# Fitting a minibinder to a peroxiredoxin from Digenea

The surface I want to show you belongs to a thioredoxin-dependent peroxiredoxin from Digenea. It consists of a short strand, the loop that follows it, a helix, and a few residues near the target's N-terminus. Our candidate for covering it was a minibinder of 67 residues.

Target sequence: MLRSILSTAPNFTGECVHNGTKTTVESAYFTGKYTIILFYPSNFVQCTAEELLALDQSLSEFERLNCTLLAITPDSIESQIAWYRAPLESNGLGGGVRFPLLSDKSFSVCRAYGVLREDKGVPLRSLFILDPLQKIRVVLSMDIGIMYDISEILRIIKYLTDLDNRASQNAAKQV

Starting binder: MARRASSGDRPAANVFRSEDGELREAIVQVDPSLSPEEIIRIFRMARRALGRRVIVQLAGEEIEIES

Predicted complex (target, then binder):
């Protein structure tokens, strides 16, 4: 689990809810973009709903940084659709999350990313930042109920973008 | 006779734990090519979320960071 940094992120394909519609997502589609992947244990948890909605409120800022978001849990696609539609007062998303919610019911993605807690049947709650080559650059894991600092996540993406651009320019100029 | 573990280019990885008798942890891995200042800033973000005491594991060493 803790040794996934600088490796190419595992590929995957799966069903997701995206903008209220069931569709299929492939990891290869994110090549050329920074990607945030959020693993969470289960739908219908209030702090998780709040977190996904907060990430969505910053979606345009992520998009301006060429960064896409994806959330993954081992619930069924039917559970994802129900949660997406459920009202906010019932710990639903109220139709308010515009990035994909992938159903990993087989556990294949959670296991490939090394976050599956086999004895609990849920992932370690975690956030991965992938670069445009799909290399894993940052992994954060925090207990449920401890919100990720979104302004710091945005700053990290900006920092990585600047770092990667300078590295490309310096390789071209050679000392 | 003691054996020396090989050192190498390993990602920074840390486990943070609160001291209050409830186990709250944060795991932070960062690309080691980031500047030291940026790495410390990311670790401080995780420490802030957990409270006072944090044990940081960097390059095989454990370092305690105070709040």
């Amino acid at each position: 689990m803790l040794r996934s940094i600088l490796s190419t992120a595992p590929n995957f394909t799966g069903e997701c809810v995206h903008n209220g519609t069931k569709t299929t997502v492939e990891s290869a589609y994110f090549t050329g973009k920074y990607t945030i992947i959020l693993f969470y244990p289960s739908n219908f948890v209030q702090c998780t709903a709040e977190e996904l909605l907060a990430l969505d409120q910053s979606l345009s800022e992520f998009e301006r940084l060429n960064c896409t978001l994806l959330a993954i849990t081992p619930d069924s696609i039917e559970s994802q659709i129900a949660w997406y539609r459920a009202p906010l007062e019932s710990n639903g998303l109220g139709g308010g999350v515009r990035f994909p919610l992938l159903s990993d019911k087989s556990f294949s993605v959670c296991r490939a990313y090394g976050v599956l807690r086999e004895d609990k049947g849920v992932p370690l709650r975690s956030l991965f930042i992938l670069d445009p080559l799909q290399k894993i650059r940052v992994v954060l894991s925090m207990d449920i109920g401890i919100m990720y600092d979104i302004s710091e996540i945005l700053r990290i993406i900006k920092y990585l973008t600047d770092l990667d651009n300078r590295a490309s320019q310096n390789a071209a100029k050679q000392v | 006779m003691a054996r020396r573990a090989s050192s190498g280019d390993r990602p920074a990885a840390n486990v943070f734990r609160s001291e209050d008798g409830e186990l709250r942890e944060a795991i932070v891995q960062v690309d080691p090519s980031l500047s030291p200042e940026e790495i410390i800033r990311i670790f401080r973000m995780a420490r802030r979320a957990l409270g006072r005491r944090v044990i940081v594991q960097l390059a095989g060493e454990e370092i305690e960071i105070e709040s």

Every structure and outcome here was computed by a prediction model, so take them as plausible guesses and not as measurements. In each trial, a script made mutations in the best design so far, which I'll call the current lead.

## The binder's first strand and helix

Trial 1 put V28M in the binder's first strand and E38W in its helix. I can't tell you what Val28 or Glu38 touched, because the starting design had no reliable placement on the target. I'd call the pair a predicted loser for binding, and the start remained the current lead. The variant couldn't be placed either, which left no contacts to explain the result.

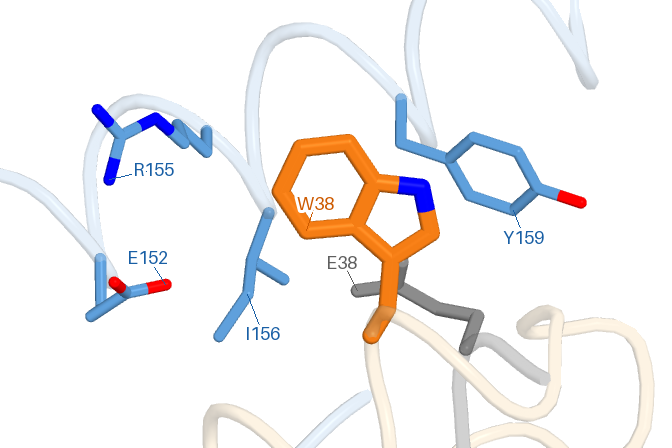
E38W is shown near target Glu152, Arg155, Ile156 and Tyr159, with the old side chain gray, the new one orange and the target's residues blue. Dashes in these pictures mark polar contacts in a single prediction; the text counts only contacts that most of the models share.

Trial 2 made Q29L and V30L, at neighboring strand positions whose partners were likewise unknown. On the matter of these leucines, predicted binding suffered, and they were dropped. A greasier strand still left the binder's position uncertain.

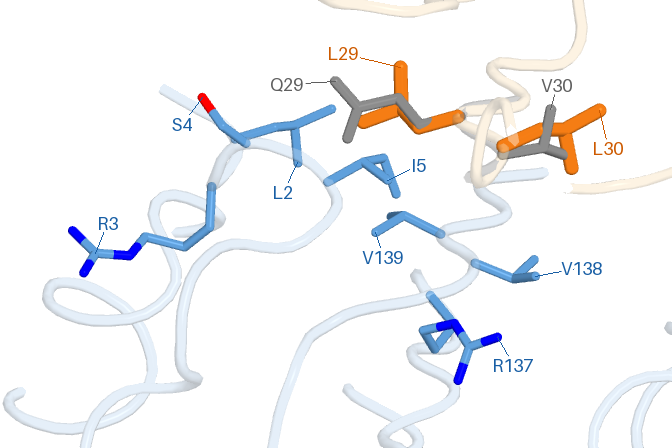
Q29L and V30L are shown with target Leu2 through Ile5 and Arg137 through Val139.

Trial 3 combined Q29Y in the strand with A49Y in the helix, again with no earlier contacts to go on. Introducing these tyrosines decreased the binder's predicted affinity, and neither was kept. No trustworthy complex emerged to tell me why.

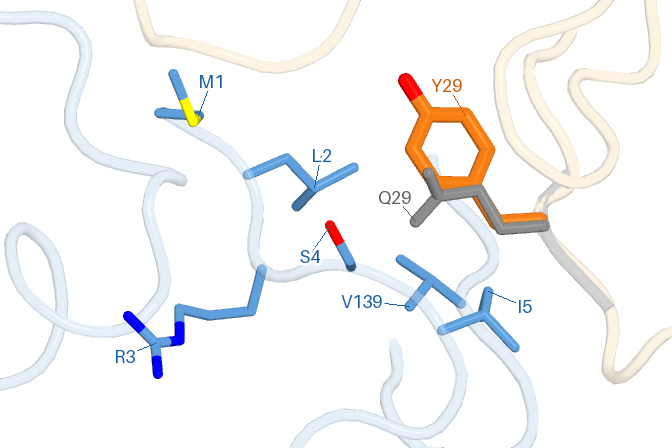
Q29Y is shown with target Met1 through Ile5 and Val139.

Trial 4 brought A2L to a loop of the still unplaced binder, and A46V and L50H to its helix. I'd call this set a predicted winner for binding, and it became the current lead.

Now there was an interface to read. Binder Val46 rested against target Met142, while binder His50 lay against target Met142, Asp143 and Ile146 and hydrogen-bonded to the backbone of Asp143. The binder's Leu2 found no lasting partner. Valine adds a little nonpolar bulk, and histidine offers a ring that can both pack and hydrogen-bond. I suspect they suited this junction of strand and loop, though no mutation was tested alone.

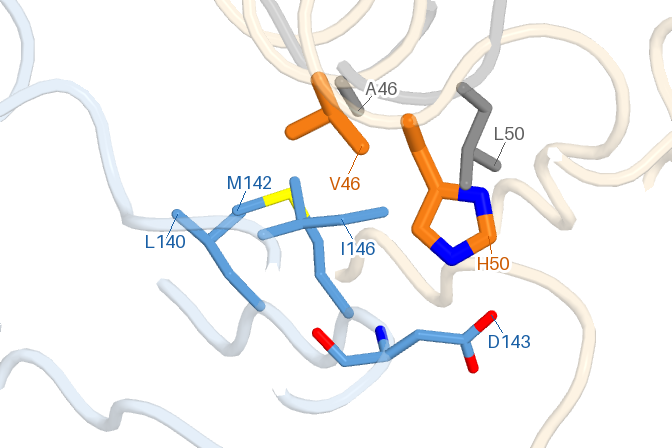
L50H and A46V are shown with target Leu140, Met142, Asp143 and Ile146.

## Along the target's strand and helix

Trial 5 made I27E and L34F. The binder's strand residue Ile27 had touched target Leu2 and Ser141, sharing a backbone hydrogen bond with the latter. Its loop residue Leu34 had leaned on target Tyr159 and Leu160. On the matter of this pair, predicted binding was essentially unaffected, so the current lead stayed.

Glu27 kept the backbone bond and the contact with target Leu2. Phe34 spread onto target Val138 and Leu163 as well, but binder Val30 lost its hold on Val138. Perhaps the larger ring merely traded one hydrophobic contact for another.

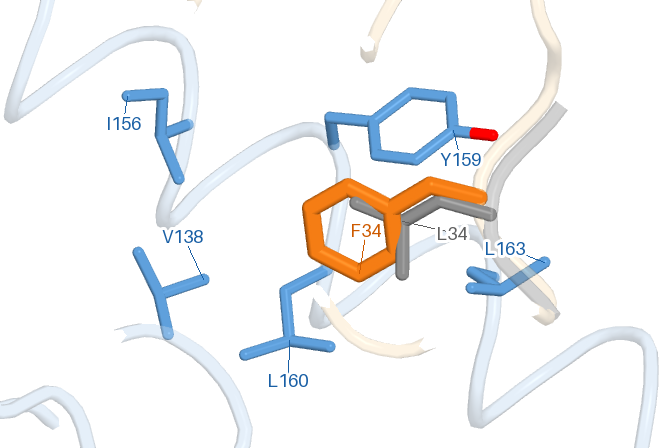
L34F is shown with target Val138, Ile156, Tyr159, Leu160 and Leu163.

Trial 6 repeated I27E, opposite target Ser141, and added L23G at a loop position with no consistent target contact. Introducing them left predicted affinity about the same, and neither was carried forward. The binder shifted: its Gln29 gained a hydrogen bond to the backbone of target Ile5, while its Val30 and His50 gave up contacts. The bond to Ser141 survived again, as you might expect of one made between backbones.

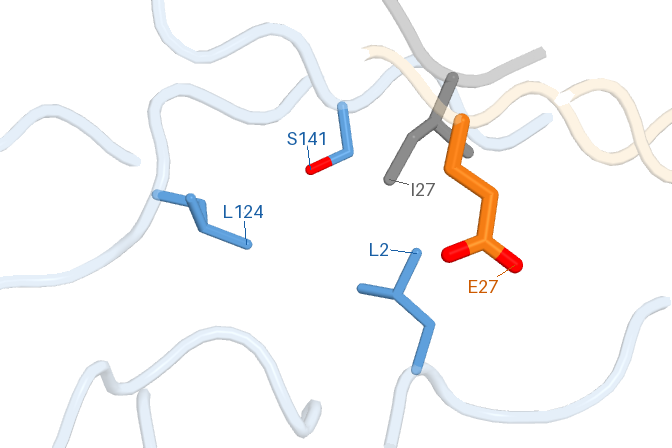
I27E is shown with target Leu2, Leu124 and Ser141.

Trial 7 changed the binder's helix with V46E and A49L. Val46 had sat against target Met142, and Ala49 had only grazed target Met142 and Ile146. I'd call this a heavy loser for predicted binding, and it was discarded. The binder no longer had a dependable placement. Burying a carboxylate against nonpolar side chains is costly, and leucine may have crowded the target's loop, so either could have been responsible.

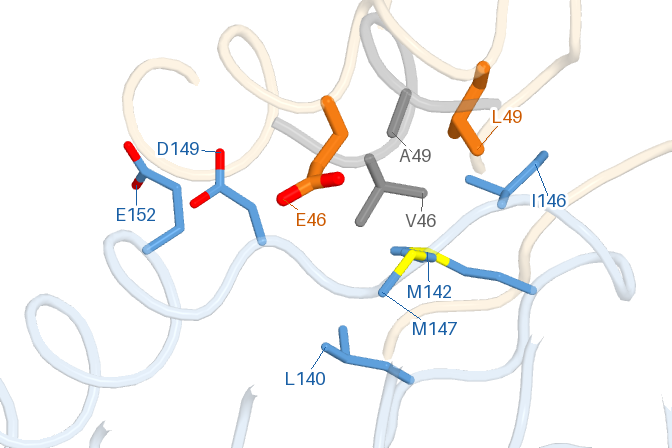
V46E and A49L are shown with target Leu140, Met142, Ile146, Met147, Asp149 and Glu152.

Trial 8 made two loop mutations, S33A and S67D. Binder Ser33 had brushed target Leu163, while Ser67, at the end of the chain, had no regular partner. As for binding, the prediction improved, and this became the current lead. Ala33 only skimmed target Tyr159 and Leu163, Asp67 stayed unengaged, and binder Val30 lost contact with target Val138. These contacts don't explain the gain.

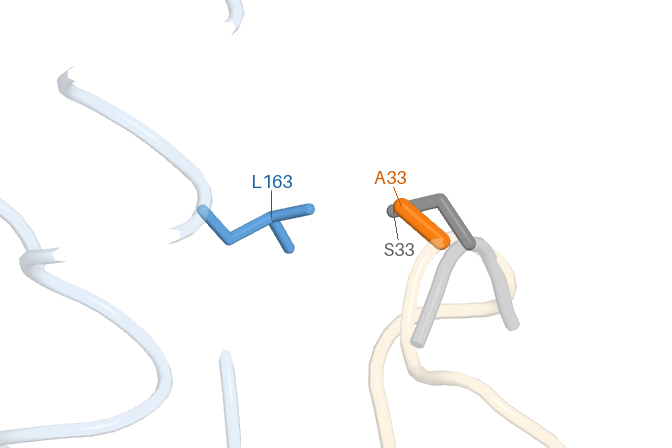
S33A is shown beside target Leu163.

## The strand pairing and the charges around it

Trial 9 made Q29M and D31I. Binder Gln29 had touched target Leu2, Ile5 and Val139, pairing backbones with Val139. Just past the strand, binder Asp31 had lain against target Leu6 and Arg137, holding the arginine by both a backbone hydrogen bond and a salt bridge. Introducing these mutations sharply decreased predicted affinity, and the current lead stood.

The variant had no convincing position on the target. Isoleucine cannot form that salt bridge, which is a plausible cause, although Met29 may have shared the blame.

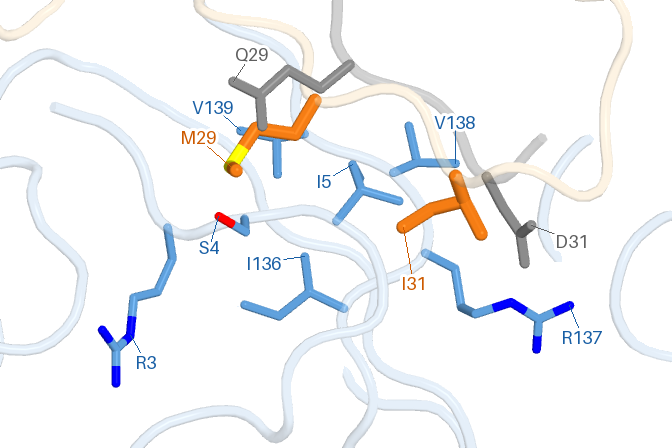
Q29M and D31I, laid onto the earlier design's pose, are shown with target Arg3 through Ile5 and Ile136 through Val139.

Trial 10 combined L34P, E38G and R52A. Binder Leu34 and Glu38 had both touched target Tyr159. Glu38 had also formed a salt bridge with target Arg155, and the binder's loop residue Arg52 had formed another with target Asp143. I'd call the trio a predicted loser by a wide margin, and it was set aside.

Again the complex became uncertain. The side chains behind both bridges were gone, glycine tends to weaken a helix, and proline constrains a loop. I couldn't separate those possible costs.

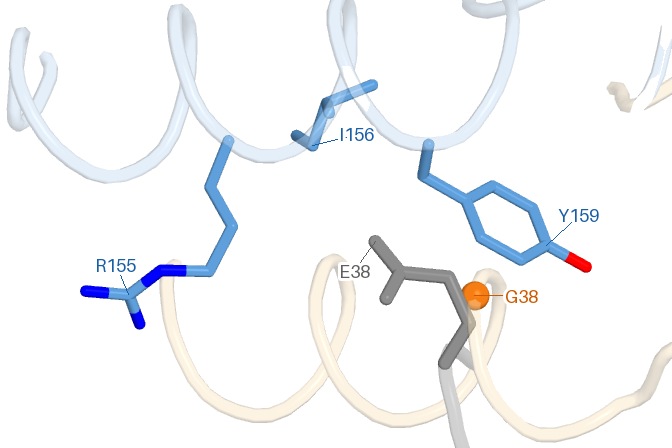
E38G is shown with target Arg155, Ile156 and Tyr159.

Trial 11 paired V15P with Q29E. The binder's loop residue Val15 had no stable contact, while Gln29 still lay against target Leu2, Ile5 and Val139. On the matter of these mutations, modelled binding improved, and both entered the current lead.

Pro15 met target Met1 and Leu124. Glu29 let go of target Leu2 but kept Ile5 and the pairing with Val139. Binder Phe16 and Leu23 also reached target Val115 and Ser141, respectively. Proline may have steadied the loop against the target, and glutamate may have suited the nearby target Arg3, but both ideas are inferences.

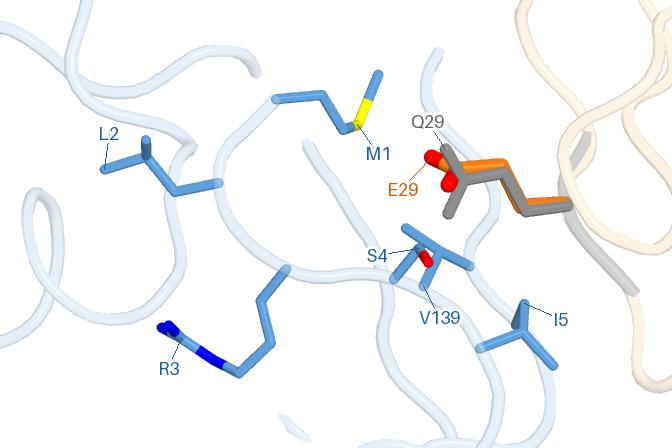
Q29E is shown with target Met1 through Ile5 and Val139.

Trial 12 made A12L in a loop, and I27R, L58V and I63L in the binder's first, second and third strands. Of the old residues, only Ile27 had consistently engaged the target, through its backbone bond to Ser141. Introducing the four increased predicted affinity, and all were carried forward.

Arg27 kept that bond, and the other three remained without steady partners. Elsewhere, binder Arg24, Ala26 and Met45 picked up target Asp143, Met142 and Ile153, respectively, while binder Phe16 and Leu23 lost their contacts. The interface may have settled more favorably, but I can't credit any one mutation.

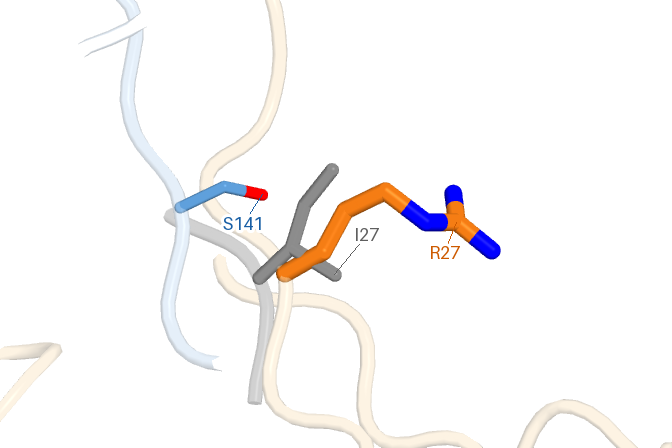
I27R is shown beside target Ser141.

## The two ends of the target's strand

Trial 13 made R27A and D31E. Binder Arg27 had paired backbones with target Ser141, and Asp31 still touched target Leu6 and bridged to Arg137. I'd call this pair a big loser for predicted binding, and the current lead was retained.

The binder could no longer be placed with confidence. Position 27 had accepted quite different side chains, so my suspicion fell on Glu31. It kept the charge but added a methylene, perhaps spoiling the fit to Arg137. Still, alanine is a poorer strand former and could have contributed.

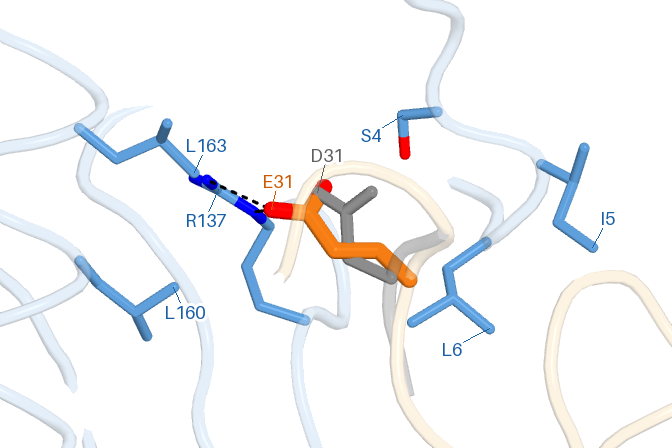
D31E is shown with target Ser4, Ile5, Leu6, Arg137, Leu160 and Leu163.

Trial 14 changed two of the binder's loop arginines, with R24K and R52G. Arg24 had rested on target Asp143, while Arg52 by now had no persistent contact. On the matter of this pair, computed binding improved, and it became the current lead.

Lys24 stayed against Asp143, and Gly52 had no partner. Binder Met45 moved from target Ile153 to Tyr148, and binder His50 gained a hydrogen bond to the backbone of target Ile144. A flexible glycine just past the helix might have eased it toward the target's loop, though the lysine's share is unknown.

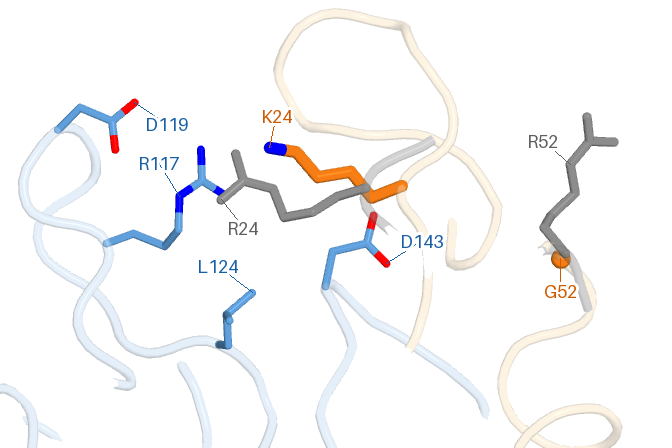
R24K and R52G are shown with target Arg117, Asp119, Leu124 and Asp143.

Trial 15 made N14T and D31A, both in binder loops. Asn14 had made only glancing contact with target Asp143 and Ile144, and Asp31 had held target Leu6 and Arg137 as before. Introducing the pair greatly decreased predicted affinity, and it was not kept.

Ala31 preserved the packing and the backbone bond, but the salt bridge was gone. Binder Lys24 and Val46 lost contacts, Met45 swapped target Tyr148 for Asp149, and binder Pro32 reached target Leu6. The missing bridge seemed the likeliest cause, in keeping with the other replacements of Asp31, although none of those was made alone either.

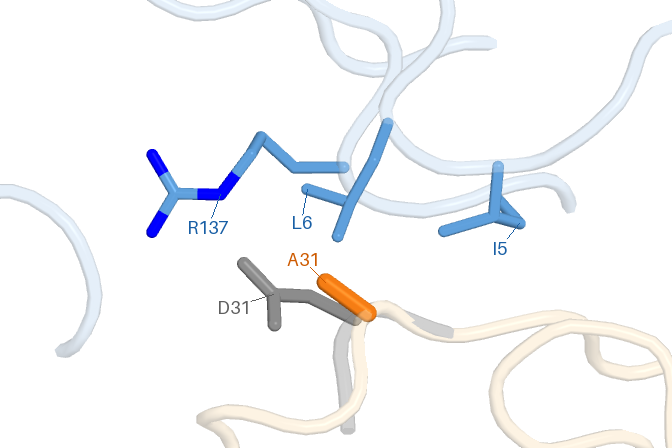
D31A is shown with target Ile5, Leu6 and Arg137.

## The interface as a whole

The best design came from trial 14. It was predicted to bind far better than the start, with a confidently modelled interface. It carried A2L, A12L, V15P, R24K, I27R, Q29E, S33A, A46V, L50H, R52G, L58V, I63L and S67D.

Final binder: MLRRASSGDRPLANPFRSEDGELKEARVEVDPALSPEEIIRIFRMVRRAHGGRVIVQVAGEELEIED

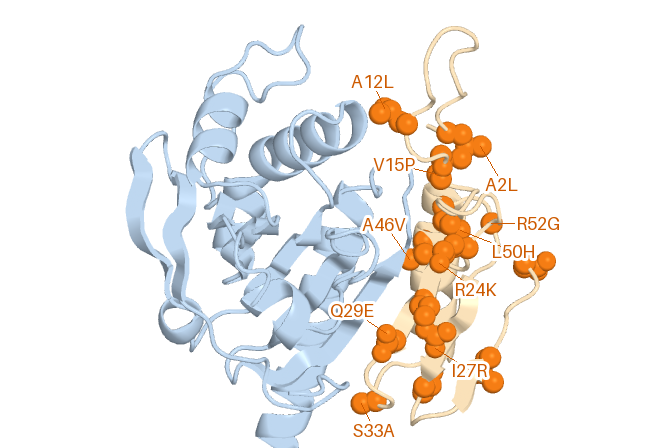
The whole final complex is shown with the target pale blue, the binder pale orange and the side chains that differ from the start as orange spheres.

So what did this target want? The predictions favored a binder strand paired with the target's own, with positions 27, 29 and 31 bonded to the backbones of target Ser141, Val139 and Arg137. Small nonpolar residues alongside them, Ala26, Val28 and Val30, covered target Met142, Leu140 and Val138. Position 27 tolerated isoleucine, glutamate and arginine. Position 29 was glutamine or glutamate in every lead, and Glu29 finally formed a salt bridge with target Arg3. Position 31 appeared to need the short acid, aspartate, facing target Arg137.

Against the target's helix, the favored design matched charges, binder Glu38 to target Arg155 and binder Arg41 to target Glu152. It set Leu34 and a hydrogen-bonding Ser35 against target Tyr159, and the hydrophobic Ile42 and Met45 against target Ile156. Toward the target's loop, the predictions favored a compact, nonpolar Val46 on target Leu140, a small Ala49 against target Ile146 and Tyr148, and a His50 that could both cover target Met142 and bond to the loop's backbone.

Since the mutations always came in groups, my warnings are tentative. The predictions argued against replacing Asp31, putting a hydrophobic or aromatic residue at 29, placing a charge at 46 or bulk at 49, and giving up the acid at 38.